# Side-chain recognition between a minibinder and a DinB-like protein

The target is a DinB-like domain-containing protein from unclassified Spirochaetota, and the starting design is a helical minibinder of 87 residues.

Target sequence: MNIDSDKLSRILLGLITEAYDGPEDPRMTWFADNEPACGVLGTLEKLTAAEASAPFSPGDSAGAATHAGHLLFSLHLANRALRGENVHETAVWKDSWKYGTVDAAAWKTLLASLRAEYTALREAITAGLPWTDDMNFTGVFGQLAHGAWHLGAIRQGLGLIHTPART

Starting design: SDDADLLRSTLRALVRVAARDQRLFQRALRVLVRLLNSDDDDPDARAIAERLLSFLRRIAADPGKPVSPEDEARFEAFADEVMEKYS

Backbone model:
């Protein structure tokens, strides 16, 4: 394929932005609904701590805070790996699912941390990564895939995935 | 361009496959990385990328079921061919 490094960075950045923040153009989406600020962060930041703590359904152990904590863990590892840290042998993935009930202070901290890690990832892509290093591409694209999957799970769990309304 | 649209479509299909089968996702991702690193004038790279997208769309089209052993074997043979070509 004839895609230079700058074009690849712009493509990945656009997709990452859609998955985590919301579509740059709500009429041309790849993952998210056709709404502004409907990415992971746009969805989560509208929730109170009580809403984020609620399991998605009876008998489910997971809610929005659970998914947010897992995404935070994953983004943090990716950003560490992009800085050259060896994260494979030290990662404790079971701890990534530890969030359930959060109070307002914990929820605010979790959201701020999640947005900080997302911002760091965007900055790394914008600064330019050597995409010939498949660890960089795998790490960044992995976060895109992971973000898009959790966006779907979160929005469905919150009842925000719906057939377009007729008016 | 056509190549940019092919990449966007491939990345979208890869995201859907990741929810289905992490092993096939990892193999498909490695194939895509090798295609992105191929020479600009490689006459085979676009055709291989289109074959990758076609397979990913087939897998993504049936989200409720495991990937069949036949589809898995066909993809592994394709991936081995690509990895050998660009070794």

The binder's first helix runs from the target's N-terminus, past I11 and L15, to the loop bearing W30 and F31. Its second helix lays F25, L29, L32, V33 and L36 along the target helix carrying F137, F141 and A145. All structures and binding effects here are computed, and none is measured.

Each trial edits the working design, meaning the best binder so far.

## Trial 1: R12V

The short version for R12V: likely better binding. In the binder's first helix, arginine meets only the target's W30, whereas valine also reaches L15 and F31. A compact nonpolar group probably suits this hydrophobic corner better than a long, charged one. The edit is kept.

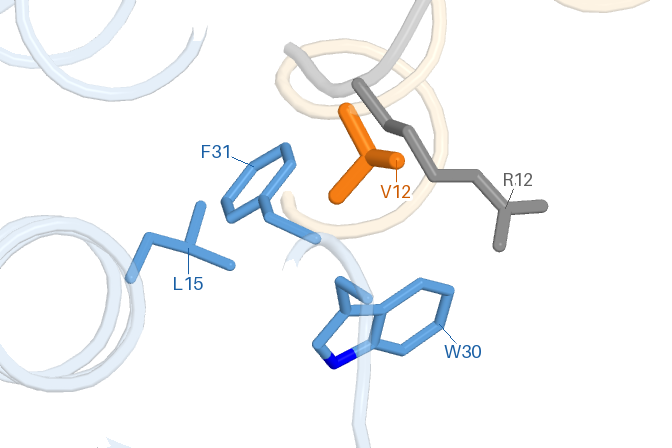
R12V beside target L15, W30 and F31, with the old side chain gray, the new one orange and target residues blue. In every panel, a dashed line is a polar contact in that particular model; the description keeps to bonds found in a majority of the models.

## Trial 2: V33N

Compared with the working design, the binder carrying V33N shows no appreciable change in predicted affinity. This second-helix position keeps its contact with target F137 and adds a hydrogen bond to D134, which may only repay the cost of shedding water. Valine stays.

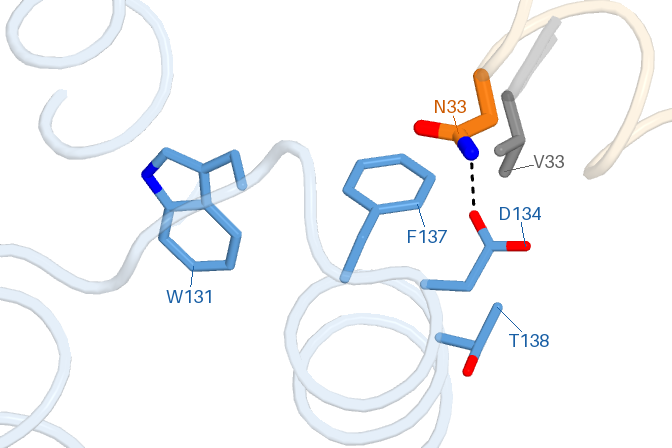
V33N near target D134 and F137.

## Trial 3: V12L

The calculations indicate that V12L disfavors complex formation. Leucine still meets target W30 and F31 but loses L15. It is as nonpolar as valine, so its extra length and different branching are the probable difficulty. The edit is dropped.

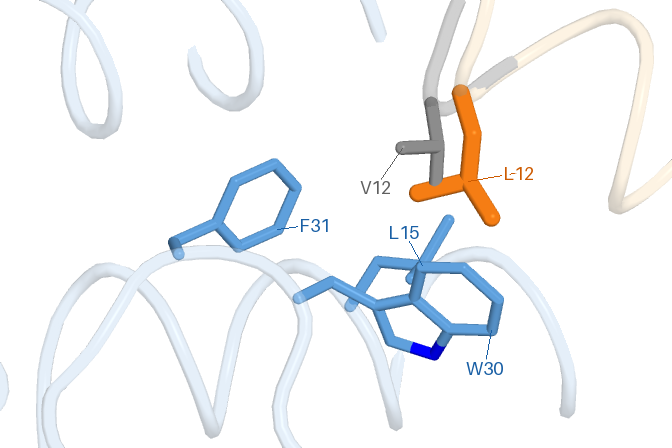
V12L against target L15, W30 and F31.

## Trial 4: D3H/L6F

Introduced into the working design, D3H/L6F produces a predicted loss in binding. At the start of the first helix, histidine preserves the hydrogen bond to the target's N2 backbone but trades I3 for M1. Phenylalanine leans on M1, which leucine only grazed, and binder S38 gains a hydrogen bond there. These contacts do not explain the loss, and both edits are discarded.

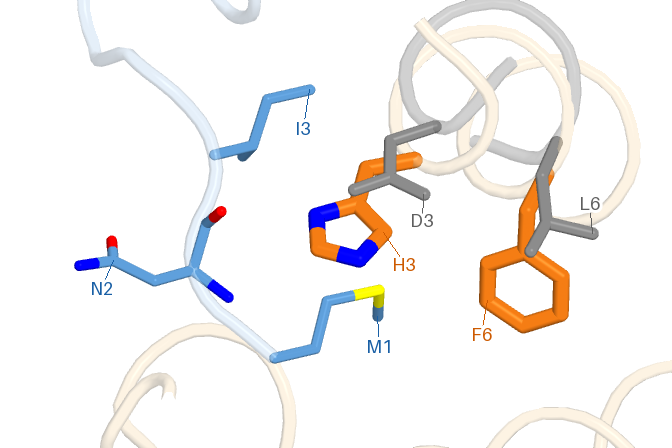
D3H/L6F beside target M1, N2 and I3.

## Trial 5: L6I/R46G

The L6I/R46G variant is modelled as neither stronger nor weaker than the working design. The original residues, in the first and third helices, only brush target M1, and their replacements make no lasting contact. Both seem peripheral, and neither edit is kept.

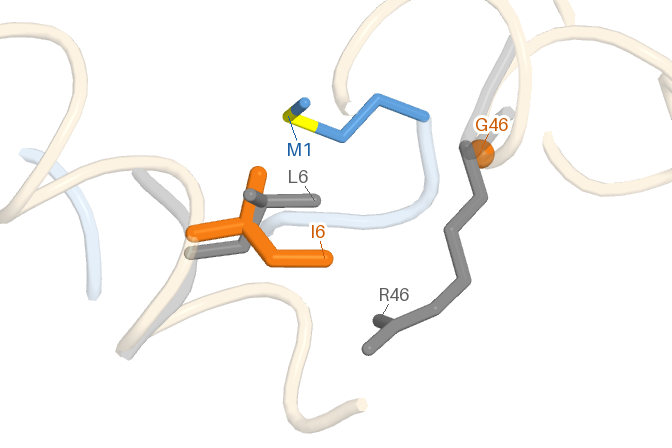
L6I/R46G near target M1.

## Trial 6: L11Y/V12E

L11Y/V12E is likely a major setback. The original first-helix pair covers target L15, W30, F31 and F141, but the variant cannot be placed reliably. A bulky phenol could crowd this patch, and a carboxylate would be costly to bury; either might be responsible. The pair is rejected.

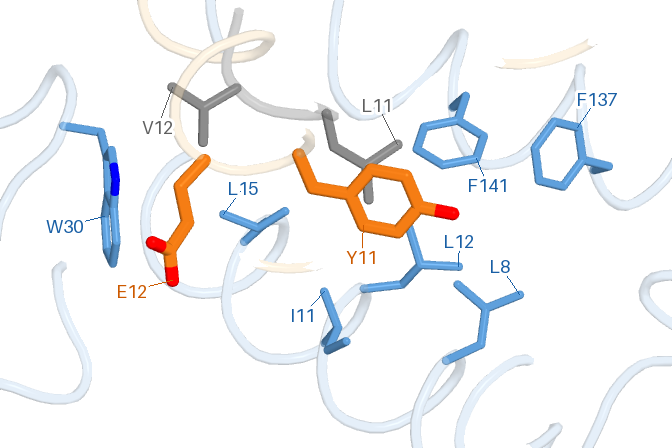
L11Y/V12E with target residues including L15, W30 and F141.

## Trial 7: V33A

The short version for V33A: likely no change. Alanine still touches target F137, suggesting that valine's two extra methyl groups contribute little. The working design is unchanged.

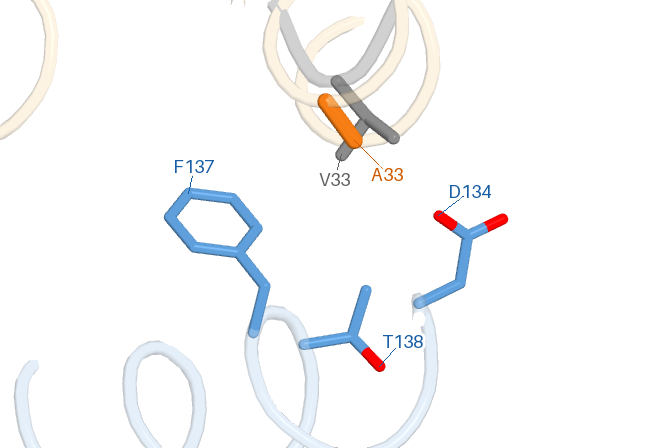
V33A near target D134, F137 and T138.

## Trial 8: L11M/V33Y

Relative to the working design, the binder carrying L11M/V33Y shows a large gain in predicted affinity. Flexible methionine retains target L15 and F141 and extends to L12 and F137. Tyrosine keeps F137, spreads across T132, D133 and D134, and hydrogen-bonds to the backbone of T132 and D134. Both plausibly fill unused space, though their shares cannot be separated. Both are carried forward.

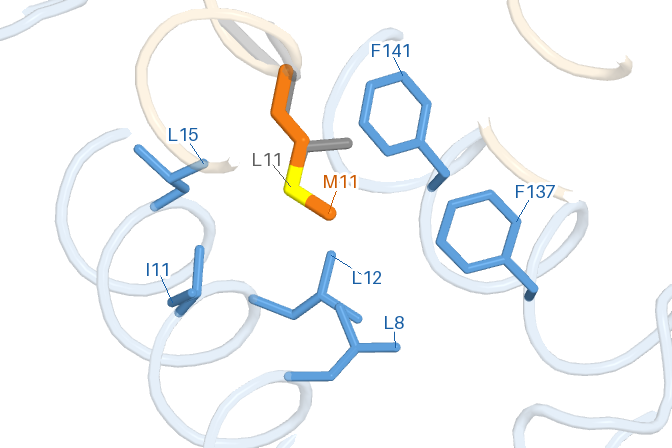
L11M among target L12, L15, F137 and F141.

## Trial 9: M11R/L14F

By calculation, M11R/L14F strongly disfavors complex formation. Both original first-helix residues rest against target F141, and the variant has no dependable binding orientation. Arginine would bring charge into a hydrophobic center, while phenylalanine may be too large beside it. Neither is retained.

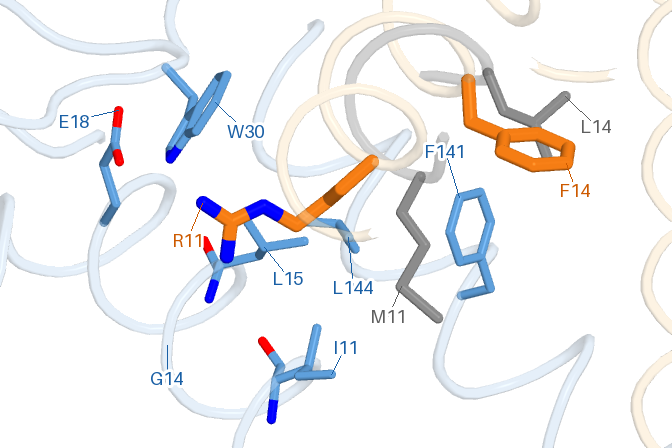
M11R/L14F, laid onto the earlier design's pose, near target L15, W30 and F141.

## Trial 10: R8Y/L36K

In the working design, R8Y/L36K produces a large predicted loss in binding. Tyrosine in the first helix keeps arginine's contacts with target I11, L15 and W30 and adds a hydrogen bond to W30. Lysine in the second stays against target L8 and F137 and bonds to the W131 backbone.

However, binder M11 loses target L15, and V12 loses F31. Disturbed packing, or a charge beside nonpolar residues, may outweigh the new bonds. The edits are dropped.

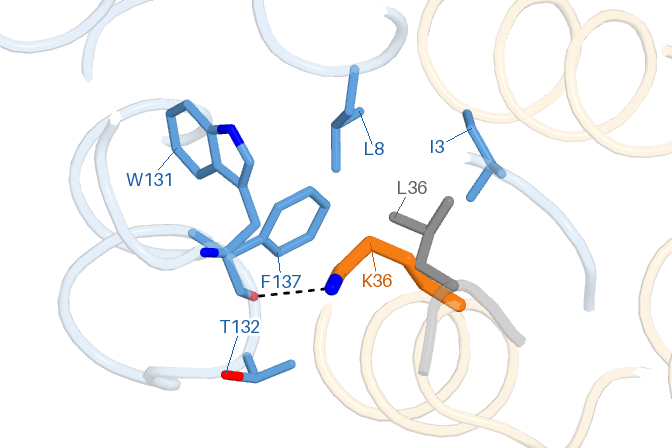
L36K near target L8, W131 and F137.

## Trial 11: V12F/A18E

The V12F/A18E variant is predicted to be much the weaker binder. Phenylalanine meets target W30 and F31 but misses L15, and binder R16 loses its hydrogen bond to the W30 backbone. Further along the helix, glutamate presses a charge toward target A145. Crowding at position 12 would agree with V12L, but glutamate may share the blame. Neither edit is kept.

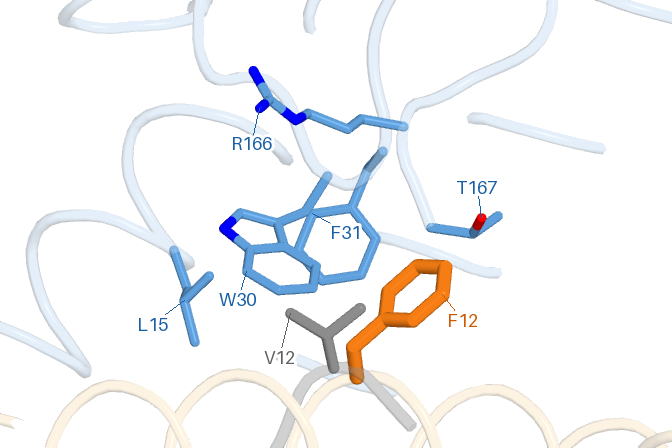
V12F against target L15, W30 and F31.

## Trial 12: F25H/D39E

F25H/D39E is likely a wash. Histidine in the second helix preserves the contact with target F141, while the loop glutamate gives up a marginal touch on M1. Binder L32 and Y33 lose some contacts at no evident net cost. The working design stands.

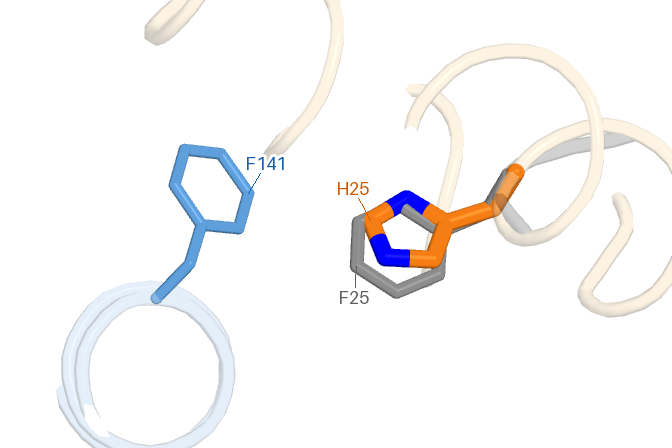
F25H beside target F141.

## Trial 13: Y33F/L36I

The short version for Y33F/L36I: likely better binding. Phenylalanine covers the same target residues as tyrosine without its hydrogen bonds, suggesting that the ring matters more than the hydroxyl. Isoleucine keeps target L8 and F137. Nearby, binder N37 and S38 gain hydrogen bonds to the backbone of target W131 and M1, respectively. The segment may settle more closely, though neither edit can be credited alone. Both are adopted.

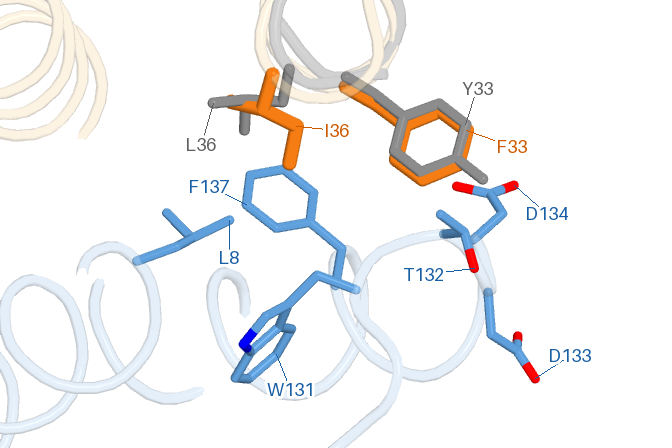
Y33F/L36I beside target L8, T132, D133, D134 and F137.

## Trial 14: L29R

Against the working design, the binder carrying L29R shows essentially unchanged predicted affinity. Arginine in the second helix keeps leucine's contacts with target F137, T138 and F141, adding a salt bridge to D134 and a hydrogen bond to T138. Its aliphatic stem may stand in for leucine while the polar bonds compete with water. Leucine stays.

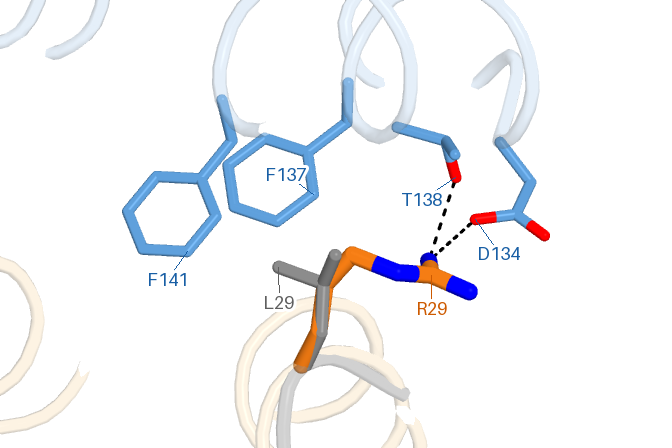
L29R with target D134, F137, T138 and F141.

## Trial 15: Q26K/L29R

The calculations find Q26K/L29R neutral toward complex formation. Neither glutamine nor lysine at binder position 26 engages the target persistently. R29 keeps the same packing, this time without the salt bridge or hydrogen bond, which suggests that those bonds are dispensable. Neither edit is adopted.

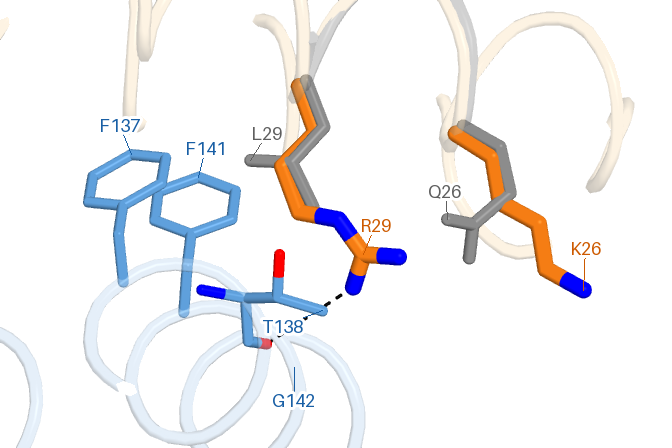
Q26K/L29R near target F137, T138 and F141.

## Trial 16: A18L/D40E

Added to the working design, A18L/D40E produces no net change in predicted binding. Leucine reaches target A145 and H146, where alanine only skimmed A145, and the loop glutamate meets N2 as aspartate did. Binder L7 and I36 lose target M1 and L8, respectively, perhaps offsetting the gain. The edits are set aside.

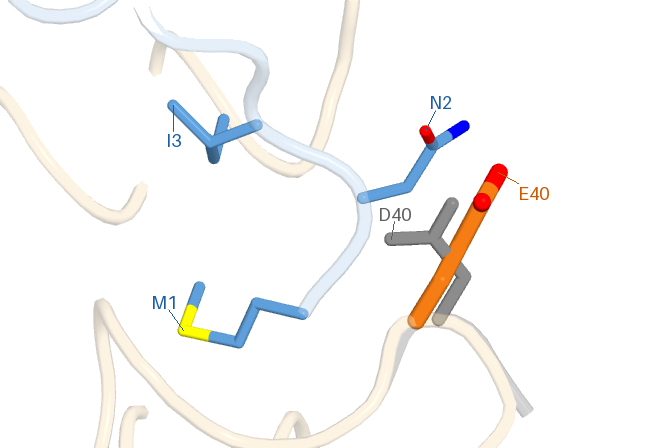
D40E beside target M1, N2 and I3.

## Trial 17: V15I/L35I

The V15I/L35I variant is expected to bind about as well as the working design. I15 in the first helix keeps target F141, L144 and A145, but both it and binder V12 lose F31. I35 in the second makes fuller contact with target M1. These small shifts may cancel, and neither edit is kept.

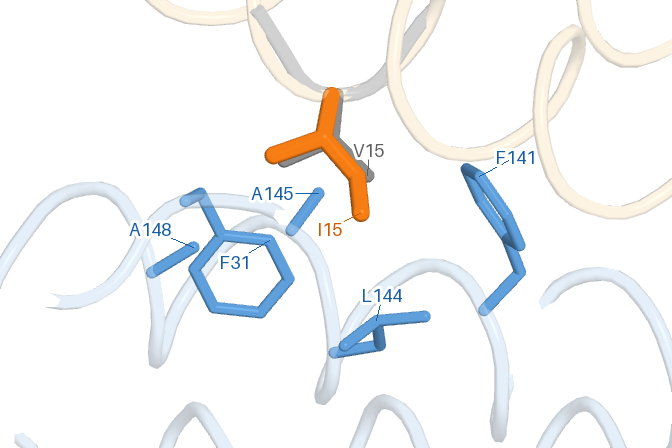
V15I among target F31, F141, L144 and A145.

## Trial 18: V12L/L29F

V12L/L29F is likely a severe setback. Both replacements keep their predecessors' target partners: L15, W30 and F31 for position 12, and F137, T138 and F141 for position 29. Binder L7 loses target M1, and N37 loses its bond to W131. V12L was unfavorable alone, and the ring may add strain, but the contacts do not explain so large a loss. The pair is rejected.

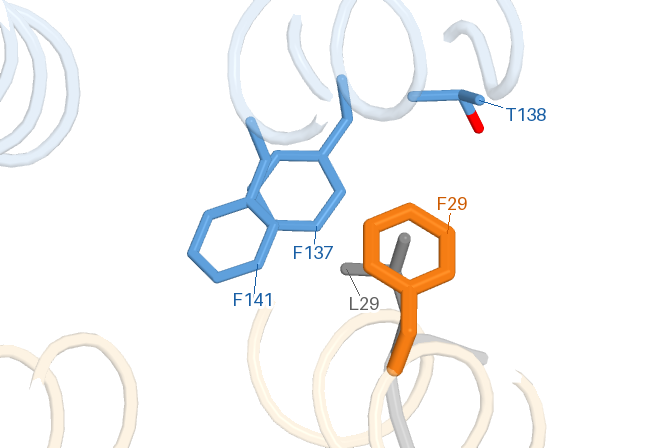
L29F against target F137, T138 and F141.

## What the target asks of a binder

The best design comes from trial 13. It differs from the start by L11M/R12V/V33F/L36I and is predicted to bind far better, with a confidently modelled interface.

Final design: SDDADLLRSTMVALVRVAARDQRLFQRALRVLFRLINSDDDDPDARAIAERLLSFLRRIAADPGKPVSPEDEARFEAFADEVMEKYS

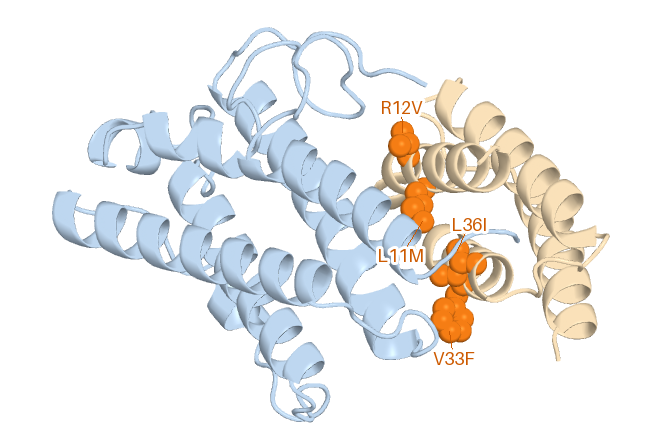
The final complex, with the target pale blue, the binder pale orange and side chains that differ from the start as orange spheres.

The predictions favor closely fitted nonpolar side chains on two helices. In the first, binder M11, L14 and V15 surround target F141, while V12 fits against L15, W30 and F31. Position 12 has the clearest preference, with compact valine ahead of both arginine and leucine. In the second, binder F25 and L29 meet target F141, and L32, F33 and I36 cover F137. The favored combinations have methionine at 11, an aromatic ring at 33 that reaches target T132 to D134, and an aliphatic residue at 36.

Binder positions 26, 39, 40 and 46 appear tolerant of the changes tried, and position 29 accepts arginine without benefit. The predictions argue against extra bulk at 12 and, less certainly because the edits came in pairs, against charge at 11, 12 or 36. Added hydrogen bonds and salt bridges bring no dependable predicted gain, so they are a poor reason to disturb the hydrophobic fit.